# Nanobody variants against the probable Fe(2+)-trafficking protein

Target, probable Fe(2+)-trafficking protein: MTRTVMCRKYQEELPGLERPPYPGAKGQDIFEHISQKAWADWQKHQTMLINEKRLNMMNAEDRKFLQAEMDKFFAGEEYAQAEGYVPPAE

Starting nanobody, numbered sequentially along the chain: QVQLQESGGGLVQPGGSLRLSCAASGFTISDSFMSWVRQAPGEGREWVSSILVKFGLTWYADSVKGRFTIARDNVKNTLYLLMDSLKSDDTAVYYCAKHLNVLFLENPEYWGQGTQVTVSS

The two are predicted to dock like this:
């Protein structure tokens, strides 16, 4: 019933979003490769960032900061899991 | 299934007040980023106010700041828009919206059916 995707973040088949969250290629990429679960986990993280960093959602720089954090949230786990990569000590 | 049901609109004189309600079902508003959006006749939709419900953080369009208040009741799973000092320019259908993406508010995940607010003397 619910469509599924191979979730880039969790590297497993999971229910996908019902629609792209953005227009354009970024939204289509998320629609095809990011699960509902990963999106929900990002929403929780984003909520904490907005509160803790006092972000103004009407401010373009703050929205750009959140965009960059979203990209990192979805990208890092995939790389490590796909390659068996161990992050550098730091 | 997710549903949003707006109510509380009506005809009011300039300077008057209204309280709009948006009853939500099928999800818990406490984890959501939600908005009020309005559409005047022959116009596109205009963002009015948003709330990050968990922390009660709110944002307002300049055109309504100081006059409108977005609020929530997590127990009733209901979003409110308290409108004071209404002007004729506030005449519109008011929609409650749940957002999938806080960074792109123009295409909410879900809309209600809207409630008409008419401000005329």
């Amino acid at each position: 019933m619910t469509r599924t995707v191979m979730c880039r973040k969790y590297q497993e088949e999971l229910p996908g979003l019902e629609r792209p969250p953005y227009p354009g290629a970024k939204g289509q990429d998320i629609f095809e490769h990011i699960s509902q679960k990963a999106w929900a986990d990002w929403q929780k993280h984003q909520t904490m960032l907005i509160n803790e960093k006092r972000l103004n959602m009407m401010n373009a720089e703050d929205r750009k900061f959140l965009q960059a954090e979203m990209d990192k949230f979805f990208a890092g786990e995939e790389y490590a899991q796909a390659e068996g990569y161990v992050p550098p000590a730091e | 299934q997710v549903q949003l049901q707006e109510s509380g609109g009506g005809l009011v004189q300039p300077g008057g007040s209204l309280r709009l309600s948006c009853a939500a079902s099928g999800f818990t508003i406490s984890d959501s980023f939600m908005s009020w959006v309005r559409q005047a006749p022959g116009e596109g939709r205009e963002w009015v106010s948003s709330i990050l419900v968990k922390f009660g953080l709110t944002w307002y369009a300049d055109s309504v700041k100081g006059r409108f208040t977005i609020a929530r009741d997590n127990v009733k799973n209901t979003l409110y828009l308290l409108m004071d000092s209404l002007k004729s320019d506030d005449t519109a259908v008011y929609y409650c919206a749940k957002h999938l993406n806080v960074l792109f508010l123009e295409n909410p995940e879900y809309w209600g059916q809207g409630t008409q607010v008419t401000v005329s003397s």

All structures and outcomes below were computed, and none was confirmed by experiment.

## CDR3 and CDR2 contacts

The first variant, Asn101→Ile, replaced a CDR3 residue that hydrogen-bonded to the backbone of target Pro21 and touched target Tyr22 and Trp39. The predicted verdict was weaker binding, so the starting design remained the incumbent, or best design so far. No reliable pose emerged, possibly because isoleucine's side chain cannot form hydrogen bonds.

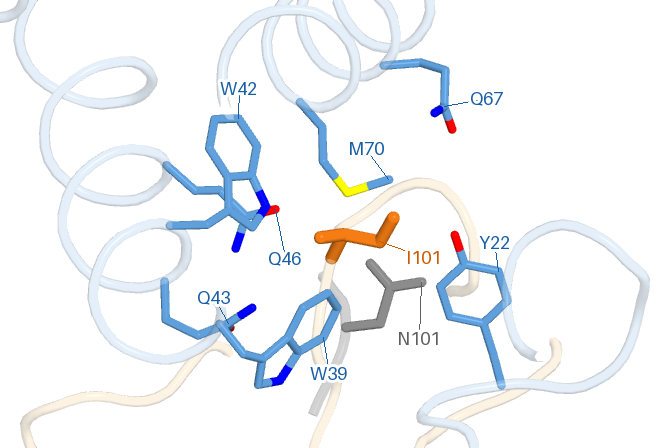
Asn101→Ile near target Tyr22, Trp39 and Gln46, with the old side chain gray, the new one orange and target residues blue. Each close-up shows one of several predicted models, with close polar atoms joined by dashes; some don't hold up in repeat predictions, and the text doesn't count them.

Leu52→Tyr/Leu103→Ile changed a CDR2 leucine lying against target Thr47 and Ile50 and a CDR3 leucine among target Tyr22, Arg63, Leu66 and Gln67. Per the model, the pair probably impaired recognition. The complex was too uncertain to show which replacement was responsible.

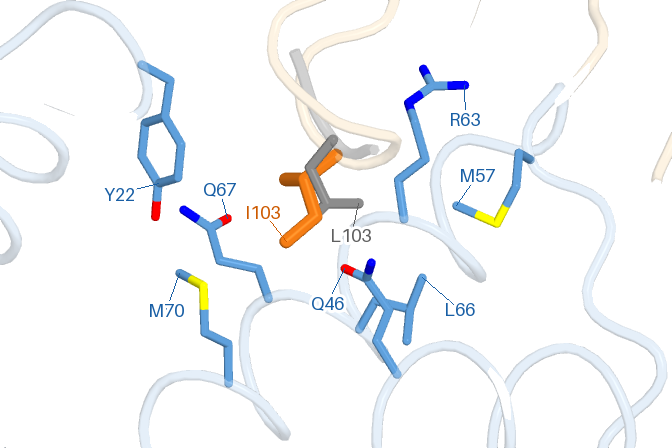
Leu103→Ile among target Tyr22, Arg63, Leu66 and Gln67.

Leu52→Glu/Leu100→Arg altered the same CDR2 site and a leucine that touched target Pro21 and Trp39, with a backbone hydrogen bond to the latter. With both in place, the binder was predicted to bind more loosely. Its placement was unresolved, but burying charges at formerly hydrophobic contacts may have been costly.

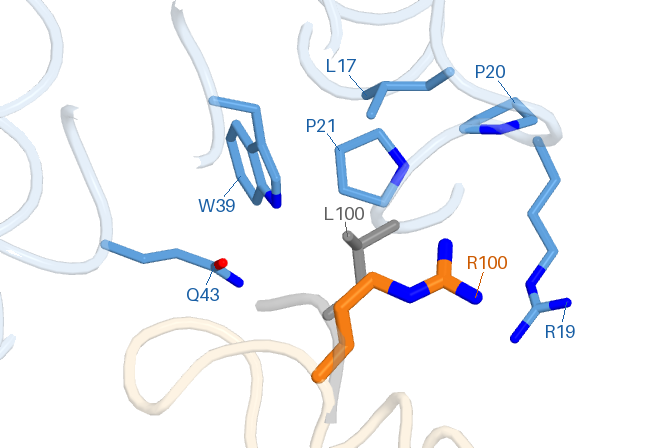
Leu100→Arg near target Arg19, Pro21 and Trp39.

Leu52→Met/Glu109→Gln put a flexible side chain beside target Thr47 and Ile50 and neutralized a residue linked to target Arg19 by a backbone hydrogen bond. Introducing the pair was expected to weaken binding. No dependable contacts were available to explain why.

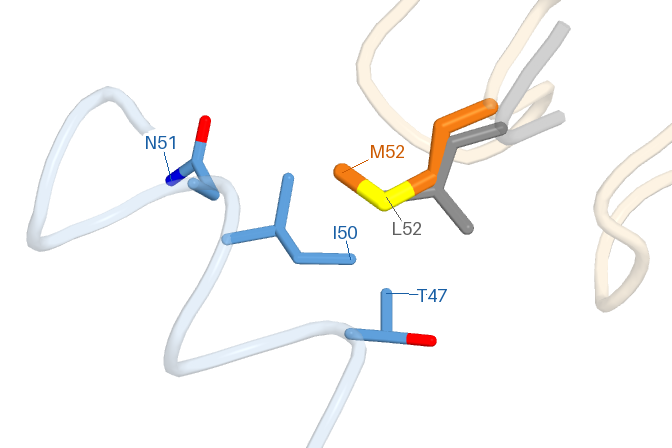
Leu52→Met beside target Thr47, Ile50 and Asn51.

In Trp59→Phe/Pro108→Tyr, the original tryptophan covered target Ile50, Met57 and Met58 and hydrogen-bonded to target Asn56, while the proline made a backbone hydrogen bond to target Arg19. The modelled grip loosened, with no clear pose. Phenylalanine's smaller ring and lack of a hydrogen-bond donor may have contributed.

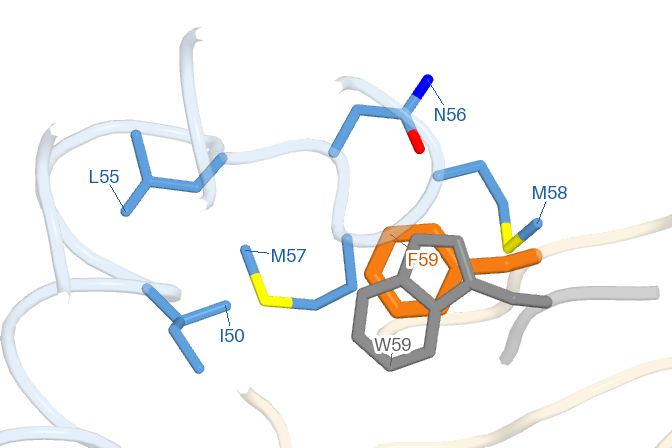
Trp59→Phe near target Ile50, Asn56, Met57 and Met58.

Trp59→Phe/Val102→Leu combined that ring replacement with enlargement of a valine touching target Gln46 and Met57. The computed verdict was again weaker binding. The geometry was uncertain, and although the shared Trp59→Phe was a plausible cause, it was never tested alone.

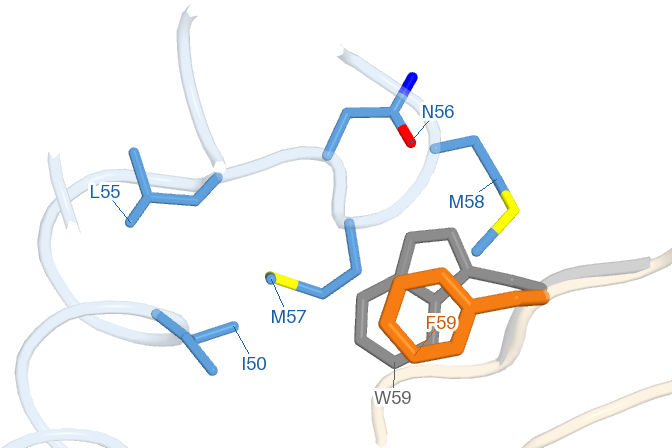
Trp59→Phe, laid onto the earlier design's pose, near target Ile50, Met57 and Met58.

Leu52→Phe/Trp59→Tyr changed CDR2 residues that both touched target Ile50. According to the model, recognition probably suffered. No pose could be trusted; crowding at position 52 or lost indole surface at position 59 could each have been responsible.

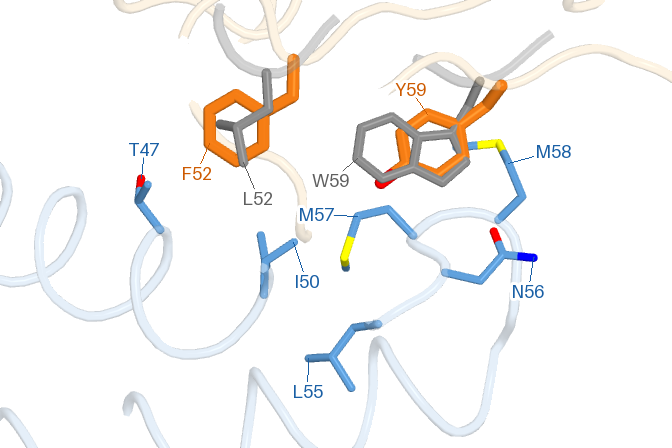
Leu52→Phe/Trp59→Tyr near target Thr47, Ile50 and Met57.

## CDR2 along the target's Thr47 helix

Phe55→Trp/Leu57→Phe enlarged a phenylalanine resting on target Thr47, Met48 and Asn51 and a leucine touching target Asn51. With these replacements, the binder was predicted to bind more tightly, and the variant became the incumbent.

Binder Trp55 hydrogen-bonded to target Thr47, while Phe57 spread across target Thr47, Ile50 and Asn51, and binder Leu52 lost its contacts. Elsewhere, binder Ser50 took over from Trp47 against target Met58, Trp59 bonded to the backbone of target Leu55, and Leu105 reached target Arg63. Broader aromatic coverage of the helix probably helped, though neither replacement could be credited alone.

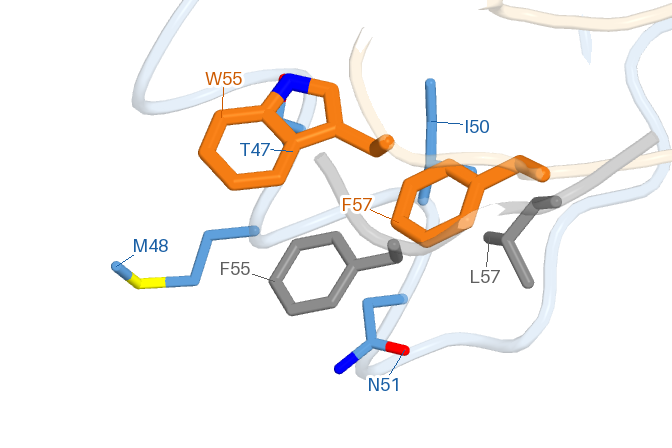
Phe55→Trp/Leu57→Phe beside target Thr47, Met48, Ile50 and Asn51.

Trp55→Tyr exchanged the ring that touched and hydrogen-bonded to target Thr47. Binding was expected to stay about the same, and the incumbent kept Trp55. Tyrosine still lay against the threonine without the hydrogen bond, suggesting that ring contact mattered more.

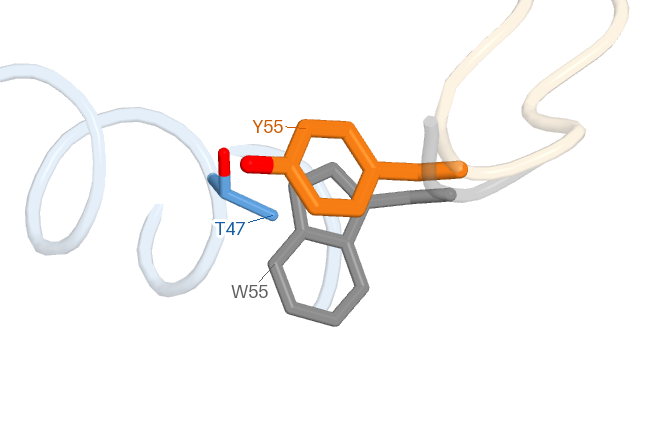
Trp55→Tyr beside target Thr47.

## Contacts around target Arg63, Met57 and Thr47

Glu106→Trp replaced a CDR3 residue that formed a salt bridge with target Arg63. The predicted grip loosened sharply, and no credible pose remained. Lost charge pairing, added bulk or both may have been responsible.

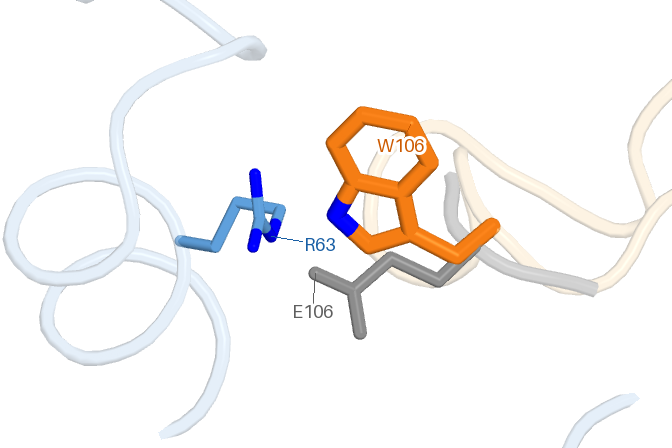
Glu106→Trp beside target Arg63.

Leu103→Asp placed a carboxylate where leucine had nestled among target Tyr22, Arg63, Leu66, Gln67 and Met70. The modelled verdict was much weaker binding, with the complex unresolved. Despite the nearby arginine, this site probably required a hydrophobic side chain.

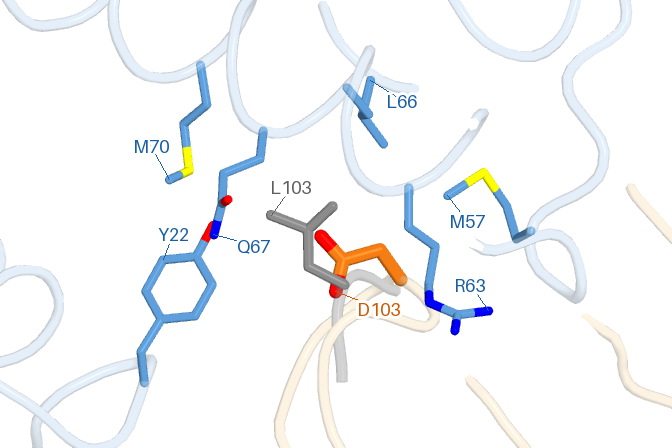
Leu103→Asp, laid onto the earlier design's pose, among target Tyr22, Arg63, Leu66 and Met70.

Phe33→Asn/Ser50→Asp changed a CDR1 residue touching target Met57 and a CDR2 residue touching target Met58. Per the model, recognition was probably severely impaired. The binder could not be placed reliably; an amide and a charge were presumably poor partners for the nonpolar methionines.

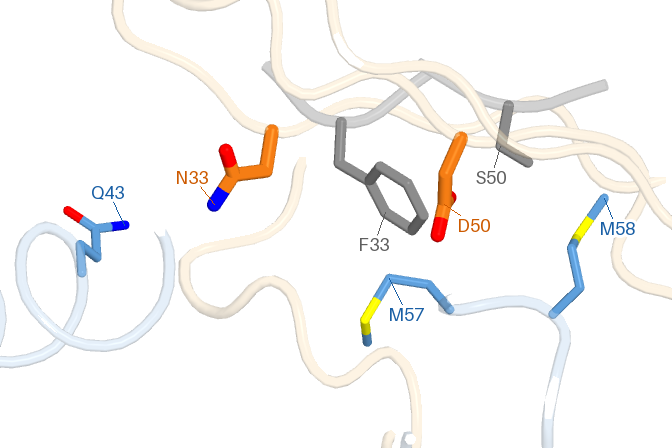
Phe33→Asn/Ser50→Asp near target Met57 and Met58.

Phe33→Val alone kept the side chain facing target Met57 hydrophobic but made it smaller. Once it was introduced, the binder was predicted to bind far more loosely. No convincing pose formed, suggesting that this incumbent needed the ring's size or shape as well as its hydrophobicity.

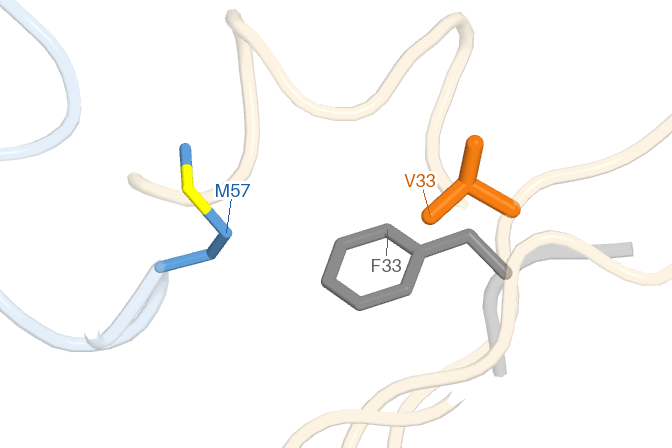
Phe33→Val beside target Met57.

Val102→Pro/Glu109→Gln replaced a valine against target Met57 and a glutamate that now formed a salt bridge with target Arg19. Introducing both was expected to weaken binding greatly. Without a dependable structure, distortion of the loop by proline could not be separated from loss of the charge.

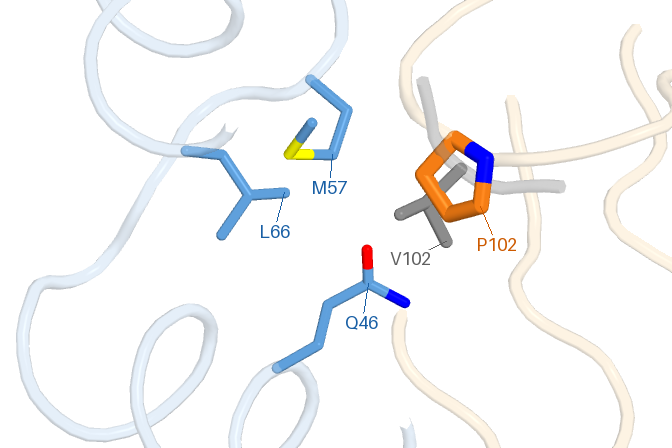
Val102→Pro near target Gln46, Met57 and Leu66.

Trp55→Asn substituted a small amide for the indole on target Thr47. The computed grip loosened markedly, leaving the pose undefined. Because tyrosine had been tolerated, the position probably needed a broad ring more than a hydrogen-bonding group.

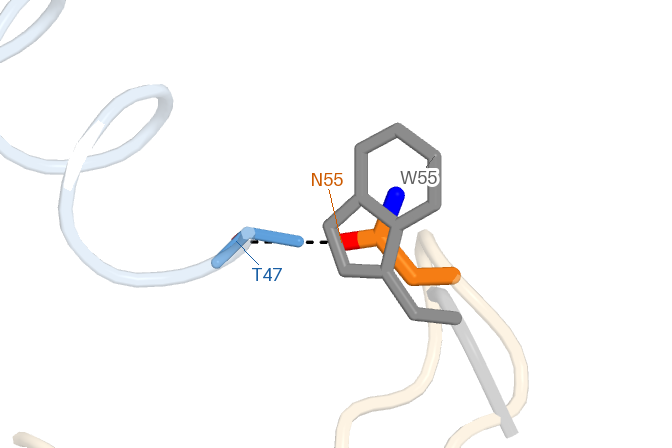
Trp55→Asn beside target Thr47.

## CDR3 between target Tyr22, Trp42 and Arg63

Leu100→Tyr/Asn101→Tyr replaced a leucine touching target Pro21 and an asparagine hydrogen-bonded to that proline's backbone. The predicted verdict was much stronger binding, and this variant became the incumbent.

Binder Tyr100 lay against target Pro23. Tyr101 met target Tyr22 and Trp39 and hydrogen-bonded to target Trp42, Gln43 and Gln46. A ring tipped with a hydroxyl appeared well suited to this mixed aromatic and polar site, although the gain belonged to the pair.

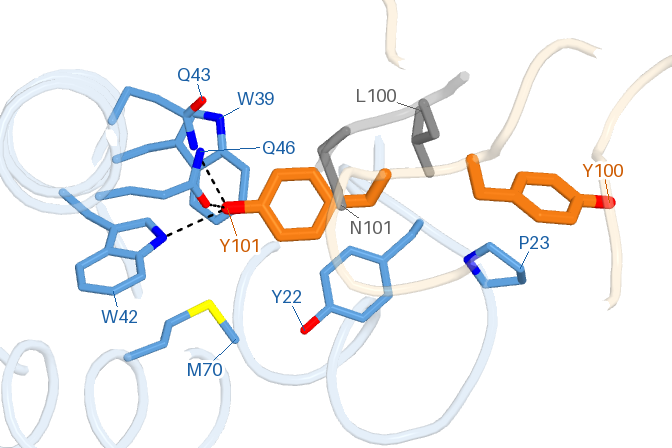
Leu100→Tyr/Asn101→Tyr among target Tyr22, Pro23, Trp39, Trp42 and Gln46.

Leu105→Ile moved the branch point of a side chain touching target Met58 and Arg63. In the model, this probably enhanced recognition, and it was carried forward into the incumbent.

Ile105 kept only the arginine contact. Binder Trp47 regained target Met58, Tyr100 reached target Tyr22, and Tyr101 settled against target Gln46 while losing its bond to target Gln43. Binder Phe33 left target Met57, and Glu106 lost its salt bridge to target Arg63. These mixed changes did not clearly explain the gain.

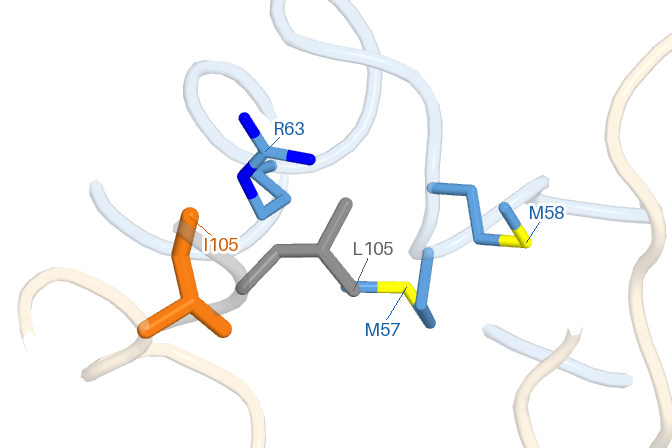
Leu105→Ile near target Met57, Met58 and Arg63.

Tyr101→Phe removed the hydroxyl that bonded to target Trp42 and Gln46. Without it, the binder was predicted to bind far more loosely. The ring still touched target Tyr22, Trp39 and Met70, but the hydrogen bonds were gone; binder Val102 also reached target Gln46, and Trp47 left target Met58. The hydroxyl's bonds therefore seemed a major part of this position's contribution.

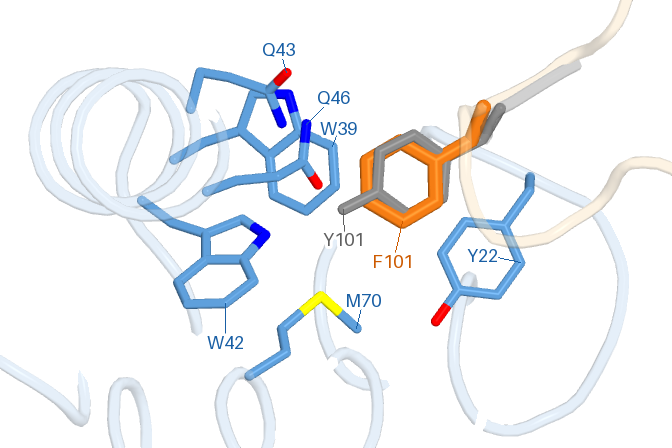
Tyr101→Phe among target Tyr22, Trp39, Trp42, Gln46 and Met70.

## CDR2 at the target's Leu55–Met58 loop

Trp59→Met replaced the indole that spanned target Ile50, Asn56, Met57 and Met58 and bonded to the backbone of target Leu55. Its introduction was expected to weaken binding, and the incumbent was retained.

The pose shifted, leaving Met59 against target Thr47 and Ile50. Binder framework residues Val37 and Trp47 gained contacts, while binder Ser50, Trp55 and Phe57 lost some. The indole had probably helped hold CDR2 in register with the target loop.

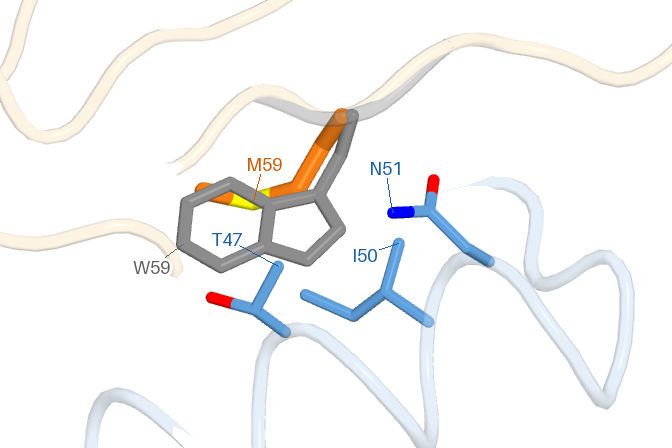
Trp59→Met near target Thr47, Ile50 and Asn51, with the old binder laid onto the new pose.

## The whole interface

The best design carried Phe55→Trp/Leu57→Phe/Leu100→Tyr/Asn101→Tyr/Leu105→Ile. Its interface was confidently modelled, and its predicted binding was far better than that of the starting design.

Final nanobody: QVQLQESGGGLVQPGGSLRLSCAASGFTISDSFMSWVRQAPGEGREWVSSILVKWGFTWYADSVKGRFTIARDNVKNTLYLLMDSLKSDDTAVYYCAKHYYVLFIENPEYWGQGTQVTVSS

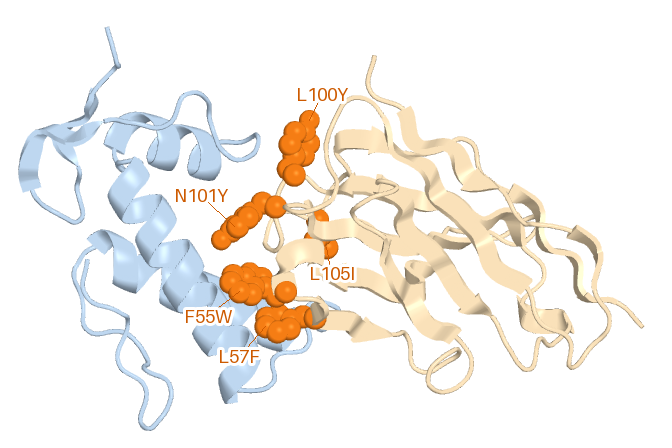
The final complex, with the target pale blue, the binder pale orange and side chains differing from the start as orange spheres.

In CDR3, the predictions favored tyrosine at position 101, with its ring against target Tyr22 and Trp39 and its hydroxyl reaching target Trp42 and Gln46. Around it, binder Tyr100 and Phe104 covered target Tyr22 and Pro23, Val102 met target Met57, and hydrophobic Leu103 and Ile105 lay along the target's Arg63 helix. In CDR2, they favored an aromatic surface: tryptophan or tyrosine at 55 over target Thr47, phenylalanine at 57 along the same helix, and tryptophan at 59 against the target's Leu55–Met58 loop.

Single replacements argued against side chains unable to hydrogen-bond at binder position 101, aspartate at 103, asparagine at 55, methionine at 59, valine at 33 and tryptophan at 106. Changes at binder positions 52, 102, 108 and 109 were disfavored only in pairs, so their individual requirements remained uncertain.